# Side-chain swaps in a minibinder against a DUF5655 protein

The target is a DUF5655 domain-containing protein from Micrococcales, and the binder is a helical minibinder of 63 residues.

Target sequence: MSDDVEPWTVERHLAAASAPSAALYERLDAVLRSFGPVRVSVSKTAVTFKGTRRGFAGARPKGDGLVGYLDLMRRLPEDPRIRSAVPYQRNLVVHQFRLLEDADLDDQFVAWLREGYDVGCGAHLQA

Starting design: MKKFTKEQIKKMYERKEELLKSPYGAELYETLEFMIENGETSSVLLDKFLEEFEDYIEELKNQ

Predicted structure:
């Protein structure tokens, strides 16, 4: 049971990441923060993004891109960036995503992130 | 595909009353119930939930 004696931080994740992956993470983070307040919780496995009510997404660098998940109130249509969509509770579906390059974080993906941010602020509880 | 162990379920249910006292805790409880009803799921979802559960419990300790 060897534990990491230093806490994981966003900076620690980015220091281990390739330059393209770190840049993409910074883009994702900036997009999320443009929607409103965002808090993060960092573990060895991911940075979890939280809105005003709850976490709604996670991400970590992988290769030159990002992998993570996104909580939405619906199942997304088929898209190569979405690896899975699994019910998480009656009103939420968790989507596992993979962004391989900068272009994958396009206006459509940004719109999906906005939907997730709304969940992070409790939209699923008001339905 | 995995599911929560009996020990994990027992430990989380021991926190039921504590969870139900706040809106976020109630949401975690509802999610736990939903995942148990659905049986096996991806390890990603199990890990996601366990991390959310532990983060919340840790927040309670720091209040």
């Amino acid at each position: 049971m060897s534990d990491d004696v230093e806490p994981w931080t966003v900076e620690r994740h980015l220091a281990a990441a390739s330059a393209p992956s770190a840049a993409l993470y910074e883009r994702l983070d900036a997009v999320l923060r443009s929607f409103g307040p965002v808090r993060v919780s960092v573990s060895k496995t991911a940075v979890t993004f939280k809105g005003t009510r709850r976490g709604f997404a996670g991400a970590r660098p992988k290769g030159d891109g990002l992998v993570g998940y996104l909580d939405l109130m619906r199942r997304l249509p088929e898209d190569p960036r979405i690896r899975s969509a699994v019910p998480y509770q009656r009103n939420l579906v968790v989507h596992q995503f993979r962004l391989l390059e900068d272009a994958d974080l396009d206006d459509q993906f940004v719109a999906w992130l906005r939907e997730g941010y709304d969940v992070g602020c409790g939209a699923h509880l008001q339905a | 595909m995995k599911k929560f162990t009996k020990e994990q379920i027992k430990k989380m249910y021991e926190r039921k009353e504590e969870l139900l006292k706040s809106p976020y805790g109630a949401e975690l409880y509802e999610t736990l119930e939903f995942m148990i009803e659905n049986g096996e799921t991806s390890s990603v979802l199990l890990d996601k939930f366990l991390e959310e559960f532990e983060d919340y419990i840790e927040e309670l300790k720091n209040q």

The starting design meets the target through its second and third helices. From helix 2, Tyr24 and Glu27 reach the target's loop residue Arg54, while Thr31, Phe34 and Met35 lie along the target's Pro87 to Arg90. Helix 3, from Val44 to Asp55, crosses target strands carrying Ser41, Ser43, Tyr69, Asp71, Val94 and Gln96. Both helices touch the target's Tyr88.

All structures and effects here are computed rather than measured, with each effect coming from a comparison of predicted interfaces. Each step makes one swap in the parent, the best design so far.

## 1. Met35Gln

With Met35Gln, the binder is predicted to hold the target more tightly. Met35, on helix 2, only rests against the target's Tyr88. Glutamine keeps that contact and adds a hydrogen bond to the Tyr88 backbone, so a side chain of similar reach with a polar tip seems to suit this spot. Elsewhere, the binder's Glu27 gains a hydrogen bond to the target's Gln89, and its Glu52 settles against Tyr88. This variant becomes the parent.

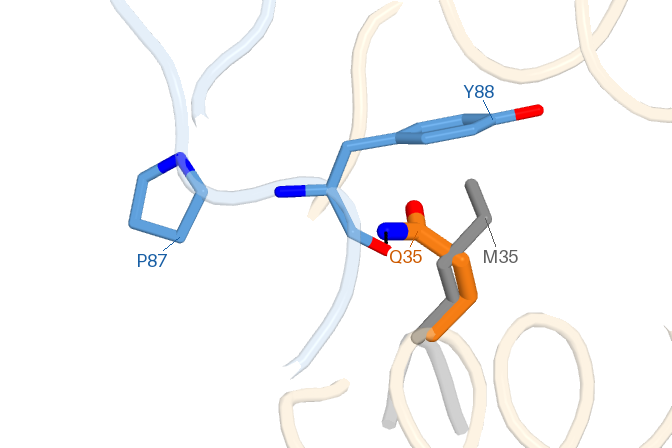
Met35Gln beside the target's Pro87 and Tyr88, with the old side chain in gray, the new one in orange and target residues in blue. These views use one predicted model apiece and draw its polar contacts as dashes; a bond that most other predictions lack is treated as absent in the text.

## 2. Glu27His

The Glu27His change greatly decreases the binder's predicted affinity. In the parent, Glu27 on helix 2 forms salt bridges with the target's Arg53 and Arg54 and hydrogen bonds with its Gln89 and His124. Histidine has no negative charge to offer the arginines, which is a likely cause. The variant cannot be placed reliably on the target, so its own contacts are unknown. The parent stays.

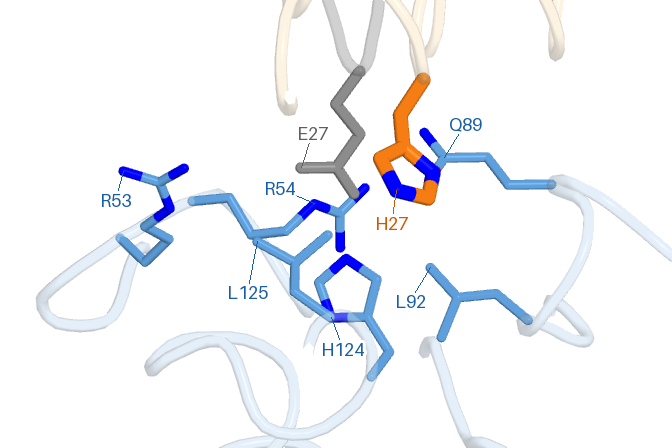
Glu27His with the target's Arg53, Arg54, Gln89 and His124.

## 3. Glu27Ser

For the Glu27Ser variant, the computed strength of binding shrinks. Serine can form hydrogen bonds, but it is neutral and probably too short to span the target's arginines, Gln89 and His124 as glutamate does. Again the predicted placement is too uncertain to read contacts from, and Glu27 is retained.

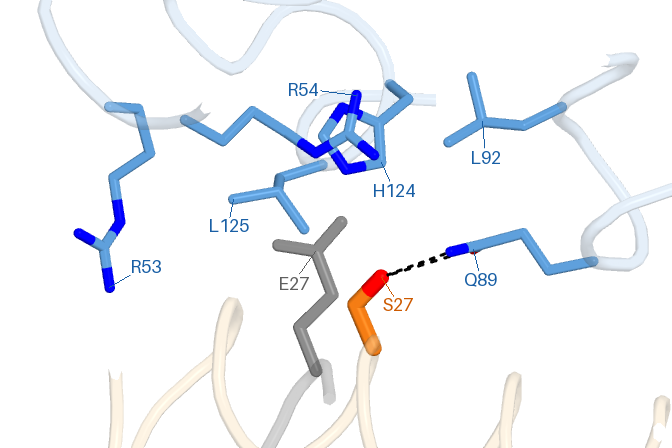
Glu27Ser amid target residues Arg53, Arg54, Gln89 and His124.

## 4. Glu27Asn

Modelling Glu27Asn suggests poorer binding. Asparagine keeps the hydrogen bond to the target's Gln89 and touches its Leu125, but both salt bridges and the bond to His124 disappear. The binder's Pro23 also loses a backbone hydrogen bond to the target's Arg53.

Other contacts shift too, including a new salt bridge from the binder's Glu59 to Arg53, without making up the difference. A neutral amide appears unable to stand in for the carboxylate, and the swap is dropped.

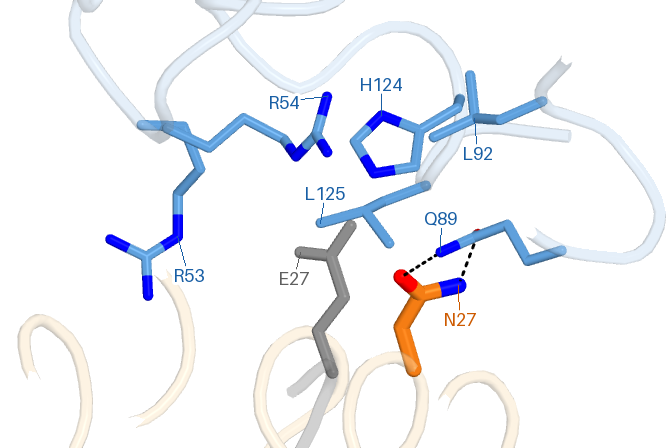
Glu27Asn near the target's Arg53, Arg54, Gln89, His124 and Leu125.

## 5. Glu51Phe

The prediction for Glu51Phe is improved binding. Glu51, on helix 3, hydrogen-bonds to the target's Ser43 and Thr45. Phenylalanine gives up those bonds and lies across the target's Ser41, Val42 and Ser43, while the binder's Glu52 loses some close contact with the target's Tyr88.

Exposed hydrogen bonds often add little because water competes for them, so covering this strand with a broad ring may be worth more. Phe51 joins Gln35 in the parent.

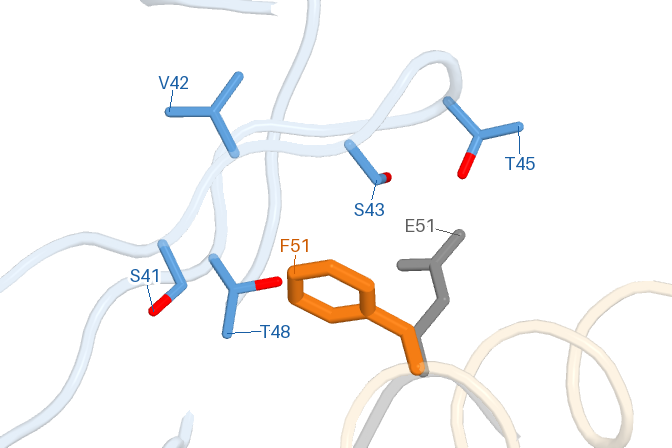
Glu51Phe against the target's Ser41, Val42, Ser43, Thr45 and Thr48.

## 6. Glu40Ile

The binder carrying Glu40Ile is expected to bind more tightly. Position 40 lies in the loop between helices 2 and 3, and neither glutamate nor isoleucine touches the target consistently. The contacts do not explain this gain. Ile40 is carried forward.

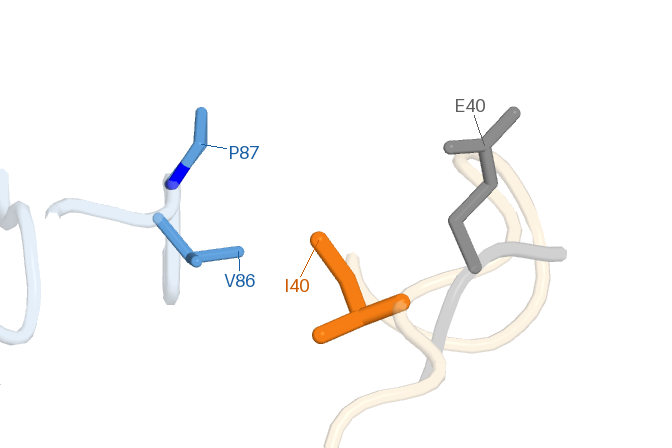
Glu40Ile with the target's Val86 and Pro87.

## 7. Val44Ala

The Val44Ala change leaves predicted affinity about where it was. Val44, early in helix 3, leans on the target's Gln96, whereas alanine only grazes it. That contact apparently contributes little. With no clear gain, the parent keeps valine.

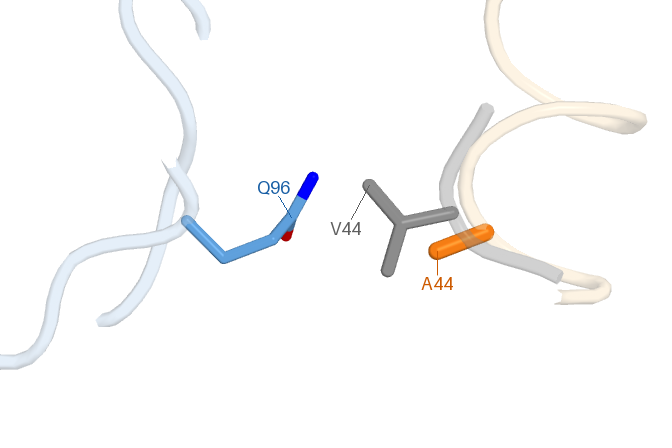
Val44Ala opposite the target's Gln96.

## 8. Phe34Leu

For the Phe34Leu variant, modelled binding weakens sharply. The ring of Phe34, on helix 2, covers the target's Pro87, Tyr88, Gln89 and Arg90. Leucine reaches only Gln89, and the binder's Tyr24 loses its contact with the target's Arg53. Hydrophobicity alone seems insufficient here, since this stretch appears to need a wide, flat side chain. Phe34 stays.

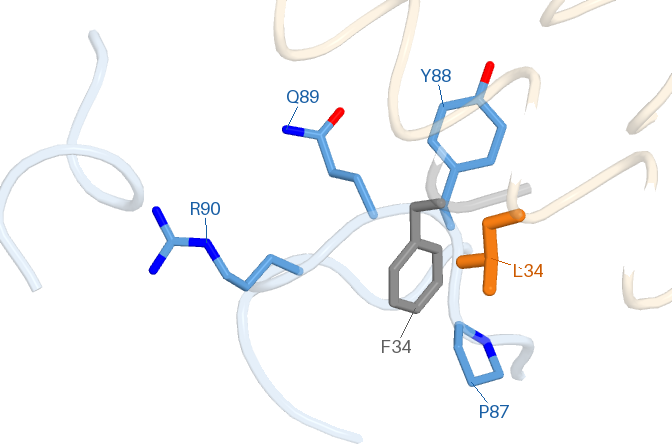
Phe34Leu along the target's Pro87, Tyr88, Gln89 and Arg90.

## 9. Tyr24Leu

Modelling Tyr24Leu points to much poorer binding. Tyr24, near the start of helix 2, sits against the target's Arg53 and Arg54, which leucine hardly reaches. Aromatic rings pair well with arginine, both along its aliphatic stem and against its charged end. A shorter, branched side chain probably cannot supply that surface, and the swap is set aside.

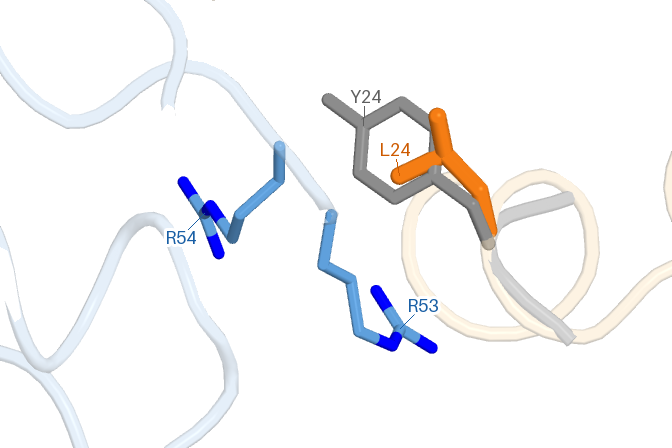
Tyr24Leu next to the target's Arg53 and Arg54.

## 10. Asp55Gly

The computed result for Asp55Gly is severely impaired binding. Asp55, on helix 3, has a hydrogen bond to the target's Ser41 and a salt bridge to its Lys50. Glycine keeps neither and makes no lasting contact. It also tends to destabilize helices, so the drop may reflect a looser helix as well as the missing carboxylate. The parent is unchanged.

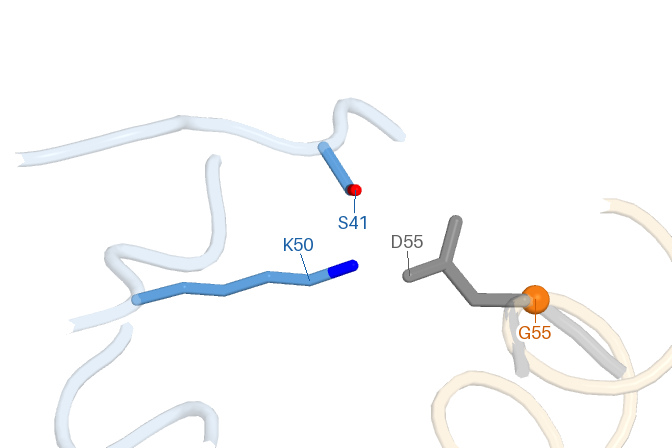
Asp55Gly with the target's Ser41 and Lys50.

## 11. Val44Ile

With Val44Ile, the binder is predicted to hold the target more loosely. Isoleucine meets the target's Gln96 just as valine does, so the contacts give no clear cause. Since alanine is tolerated here, one possibility is that the position has little room for anything larger than valine. Val44 remains.

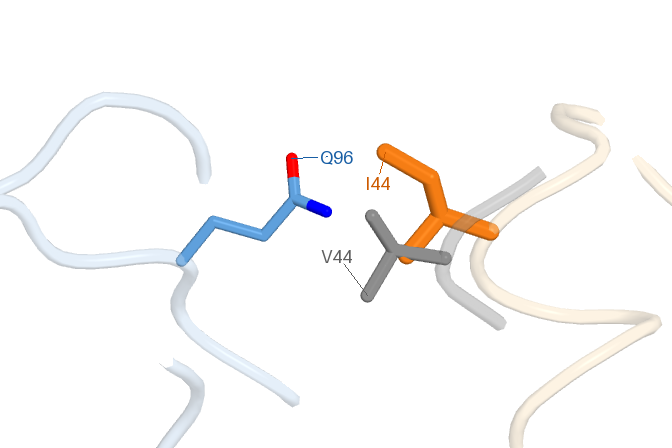
Val44Ile beside the target's Gln96.

## 12. Leu45Ala

The Leu45Ala change increases the binder's predicted affinity. Leu45, on helix 3, touches the target's Val86, Tyr88 and Val94, and alanine keeps only Tyr88. Other binder residues take up the slack, however. Ser42 now meets the target's Val86, Val44 reaches its Val94, and Phe51 reaches its Thr48.

Leucine may have been propping the helix away from the strands, with the smaller side chain letting it settle closer. Ala45 enters the parent.

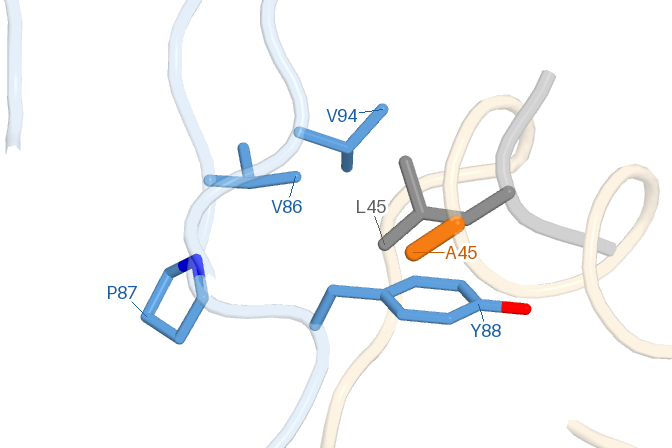
Leu45Ala facing the target's Val86, Pro87, Tyr88 and Val94.

## 13. Ala45Met

For the Ala45Met variant, the expected strength of binding falls. Methionine extends beyond alanine's contact with the target's Tyr88 to reach Val86 and Val94, as leucine did. At the same time, the binder's Ser42 and Val44 lose their contacts with those valines.

This supports the inference that bulk at position 45 keeps its neighbours off the target, even as the residue itself touches more. Ala45 is kept.

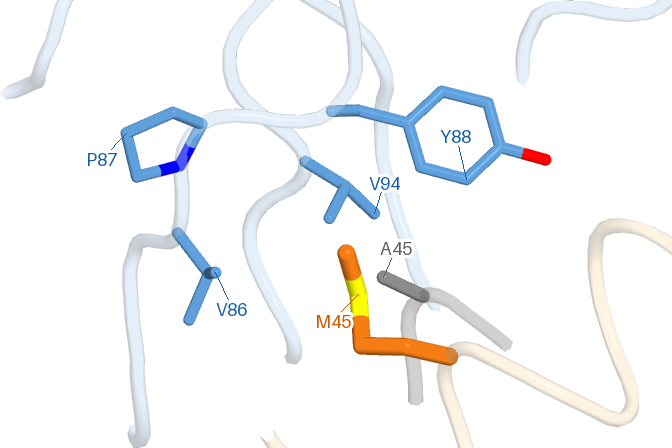
Ala45Met among the target's Val86, Pro87, Tyr88 and Val94.

## 14. Phe49Leu

Modelling Phe49Leu suggests weaker binding. On helix 3, both residues lie against the target's Tyr88 and hydrogen-bond to it through their own backbone. The variant even adds contacts elsewhere, including a hydrogen bond from the binder's Gln35 to the backbone of the target's Pro87.

The contacts therefore do not account for the loss. An aromatic ring may fit Tyr88 better or brace the binder's helices more firmly. Phe49 stays.

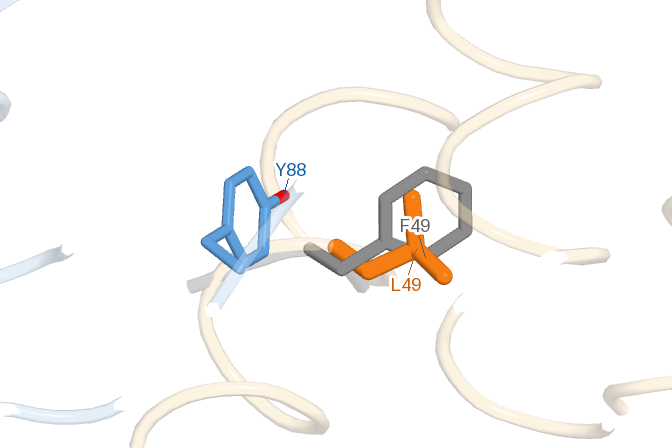
Phe49Leu against the target's Tyr88.

## 15. Glu52Gln

The prediction for Glu52Gln is essentially unaltered binding. Glu52, on helix 3, forms a salt bridge with the target's Arg54 and a hydrogen bond with its Tyr88, but also sits near its negatively charged Asp71. Glutamine keeps the hydrogen bond and removes both the attraction and the repulsion, which plausibly cancel. The parent retains Glu52.

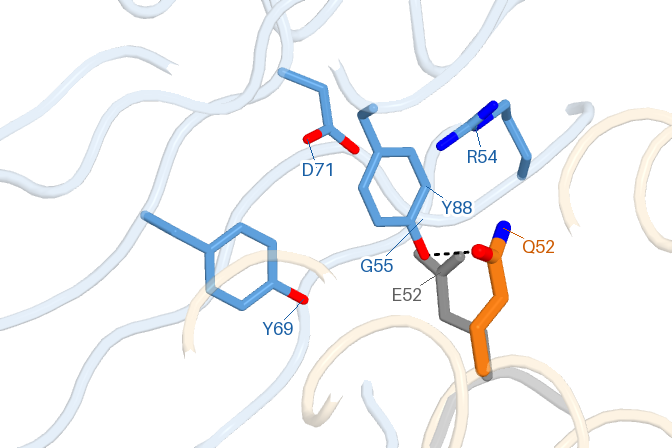
Glu52Gln with the target's Arg54, Tyr69, Asp71 and Tyr88.

## 16. Glu27Tyr

The binder carrying Glu27Tyr is expected to bind far more loosely. Tyrosine hydrogen-bonds to the target's Arg54 and lies against Arg54 and Gln89, but glutamate's salt bridges and its hydrogen bonds to Gln89 and His124 are gone. The binder's Pro23 and Ala45 also lose their links to the target's Arg53 and Tyr88, respectively.

Like histidine, serine and asparagine, tyrosine lacks a negative charge, the simplest explanation for their shared decline. The swap is not kept.

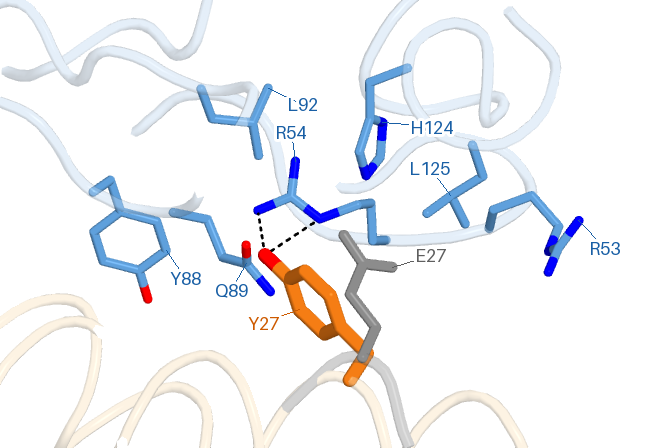
Glu27Tyr near the target's Arg53, Arg54, Tyr88, Gln89 and His124.

## 17. Glu14Asp

The Glu14Asp change makes no appreciable difference to predicted affinity. Position 14 is on helix 1, away from the interface, and neither residue holds any contact with the target. Shortening the side chain while keeping its charge gives the target little to sense. The parent stands.

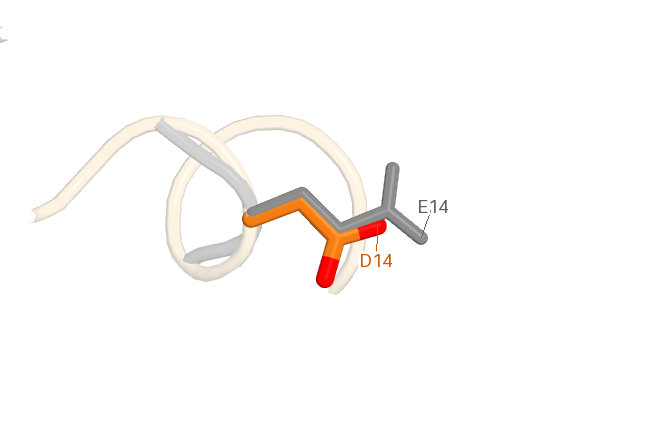
Glu14Asp, with no target residue close enough to be drawn.

## The resulting design

The best design is the one from step 12, carrying Met35Gln/Glu40Ile/Leu45Ala/Glu51Phe. It is predicted to bind far better than the starting design, and its interface is modelled with confidence.

Final design: MKKFTKEQIKKMYERKEELLKSPYGAELYETLEFQIENGITSSVALDKFLFEFEDYIEELKNQ

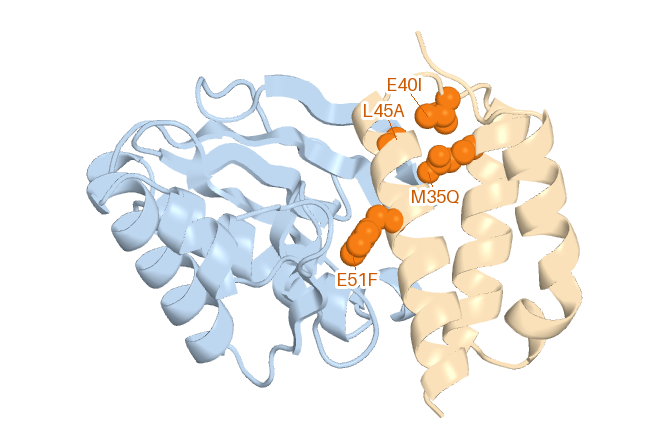
The whole final complex, with the target in pale blue, the binder in pale orange and side chains that differ from the start as orange spheres.

## What this target wants from a binder

The predictions favor an interface built around the target's Tyr88 and its Arg53/Arg54 loop. On binder helix 2, they call for glutamate at 27 to pair with the arginines, tyrosine at 24 to lie against them, and phenylalanine at 34 to cover the target's Pro87 to Arg90. Glutamine at 35 adds a hydrogen bond to the Tyr88 backbone.

On helix 3, they favor small side chains at 44 and 45, with valine or alanine at the first and alanine at the second. Phenylalanine suits both 49, beside the target's Tyr88, and 51, over its Ser41, Ser43 and Thr48. Aspartate at 55 anchors the helix to the target's Ser41 and Lys50, while position 52 accepts glutamate or glutamine. Isoleucine at loop position 40 is also preferred, for no reason visible in the contacts.

The changes to avoid, by these predictions, are losing the negative charge at 27, putting glycine at 55, trading the rings at 24, 34 or 49 for leucine, and adding bulk at 44 or 45.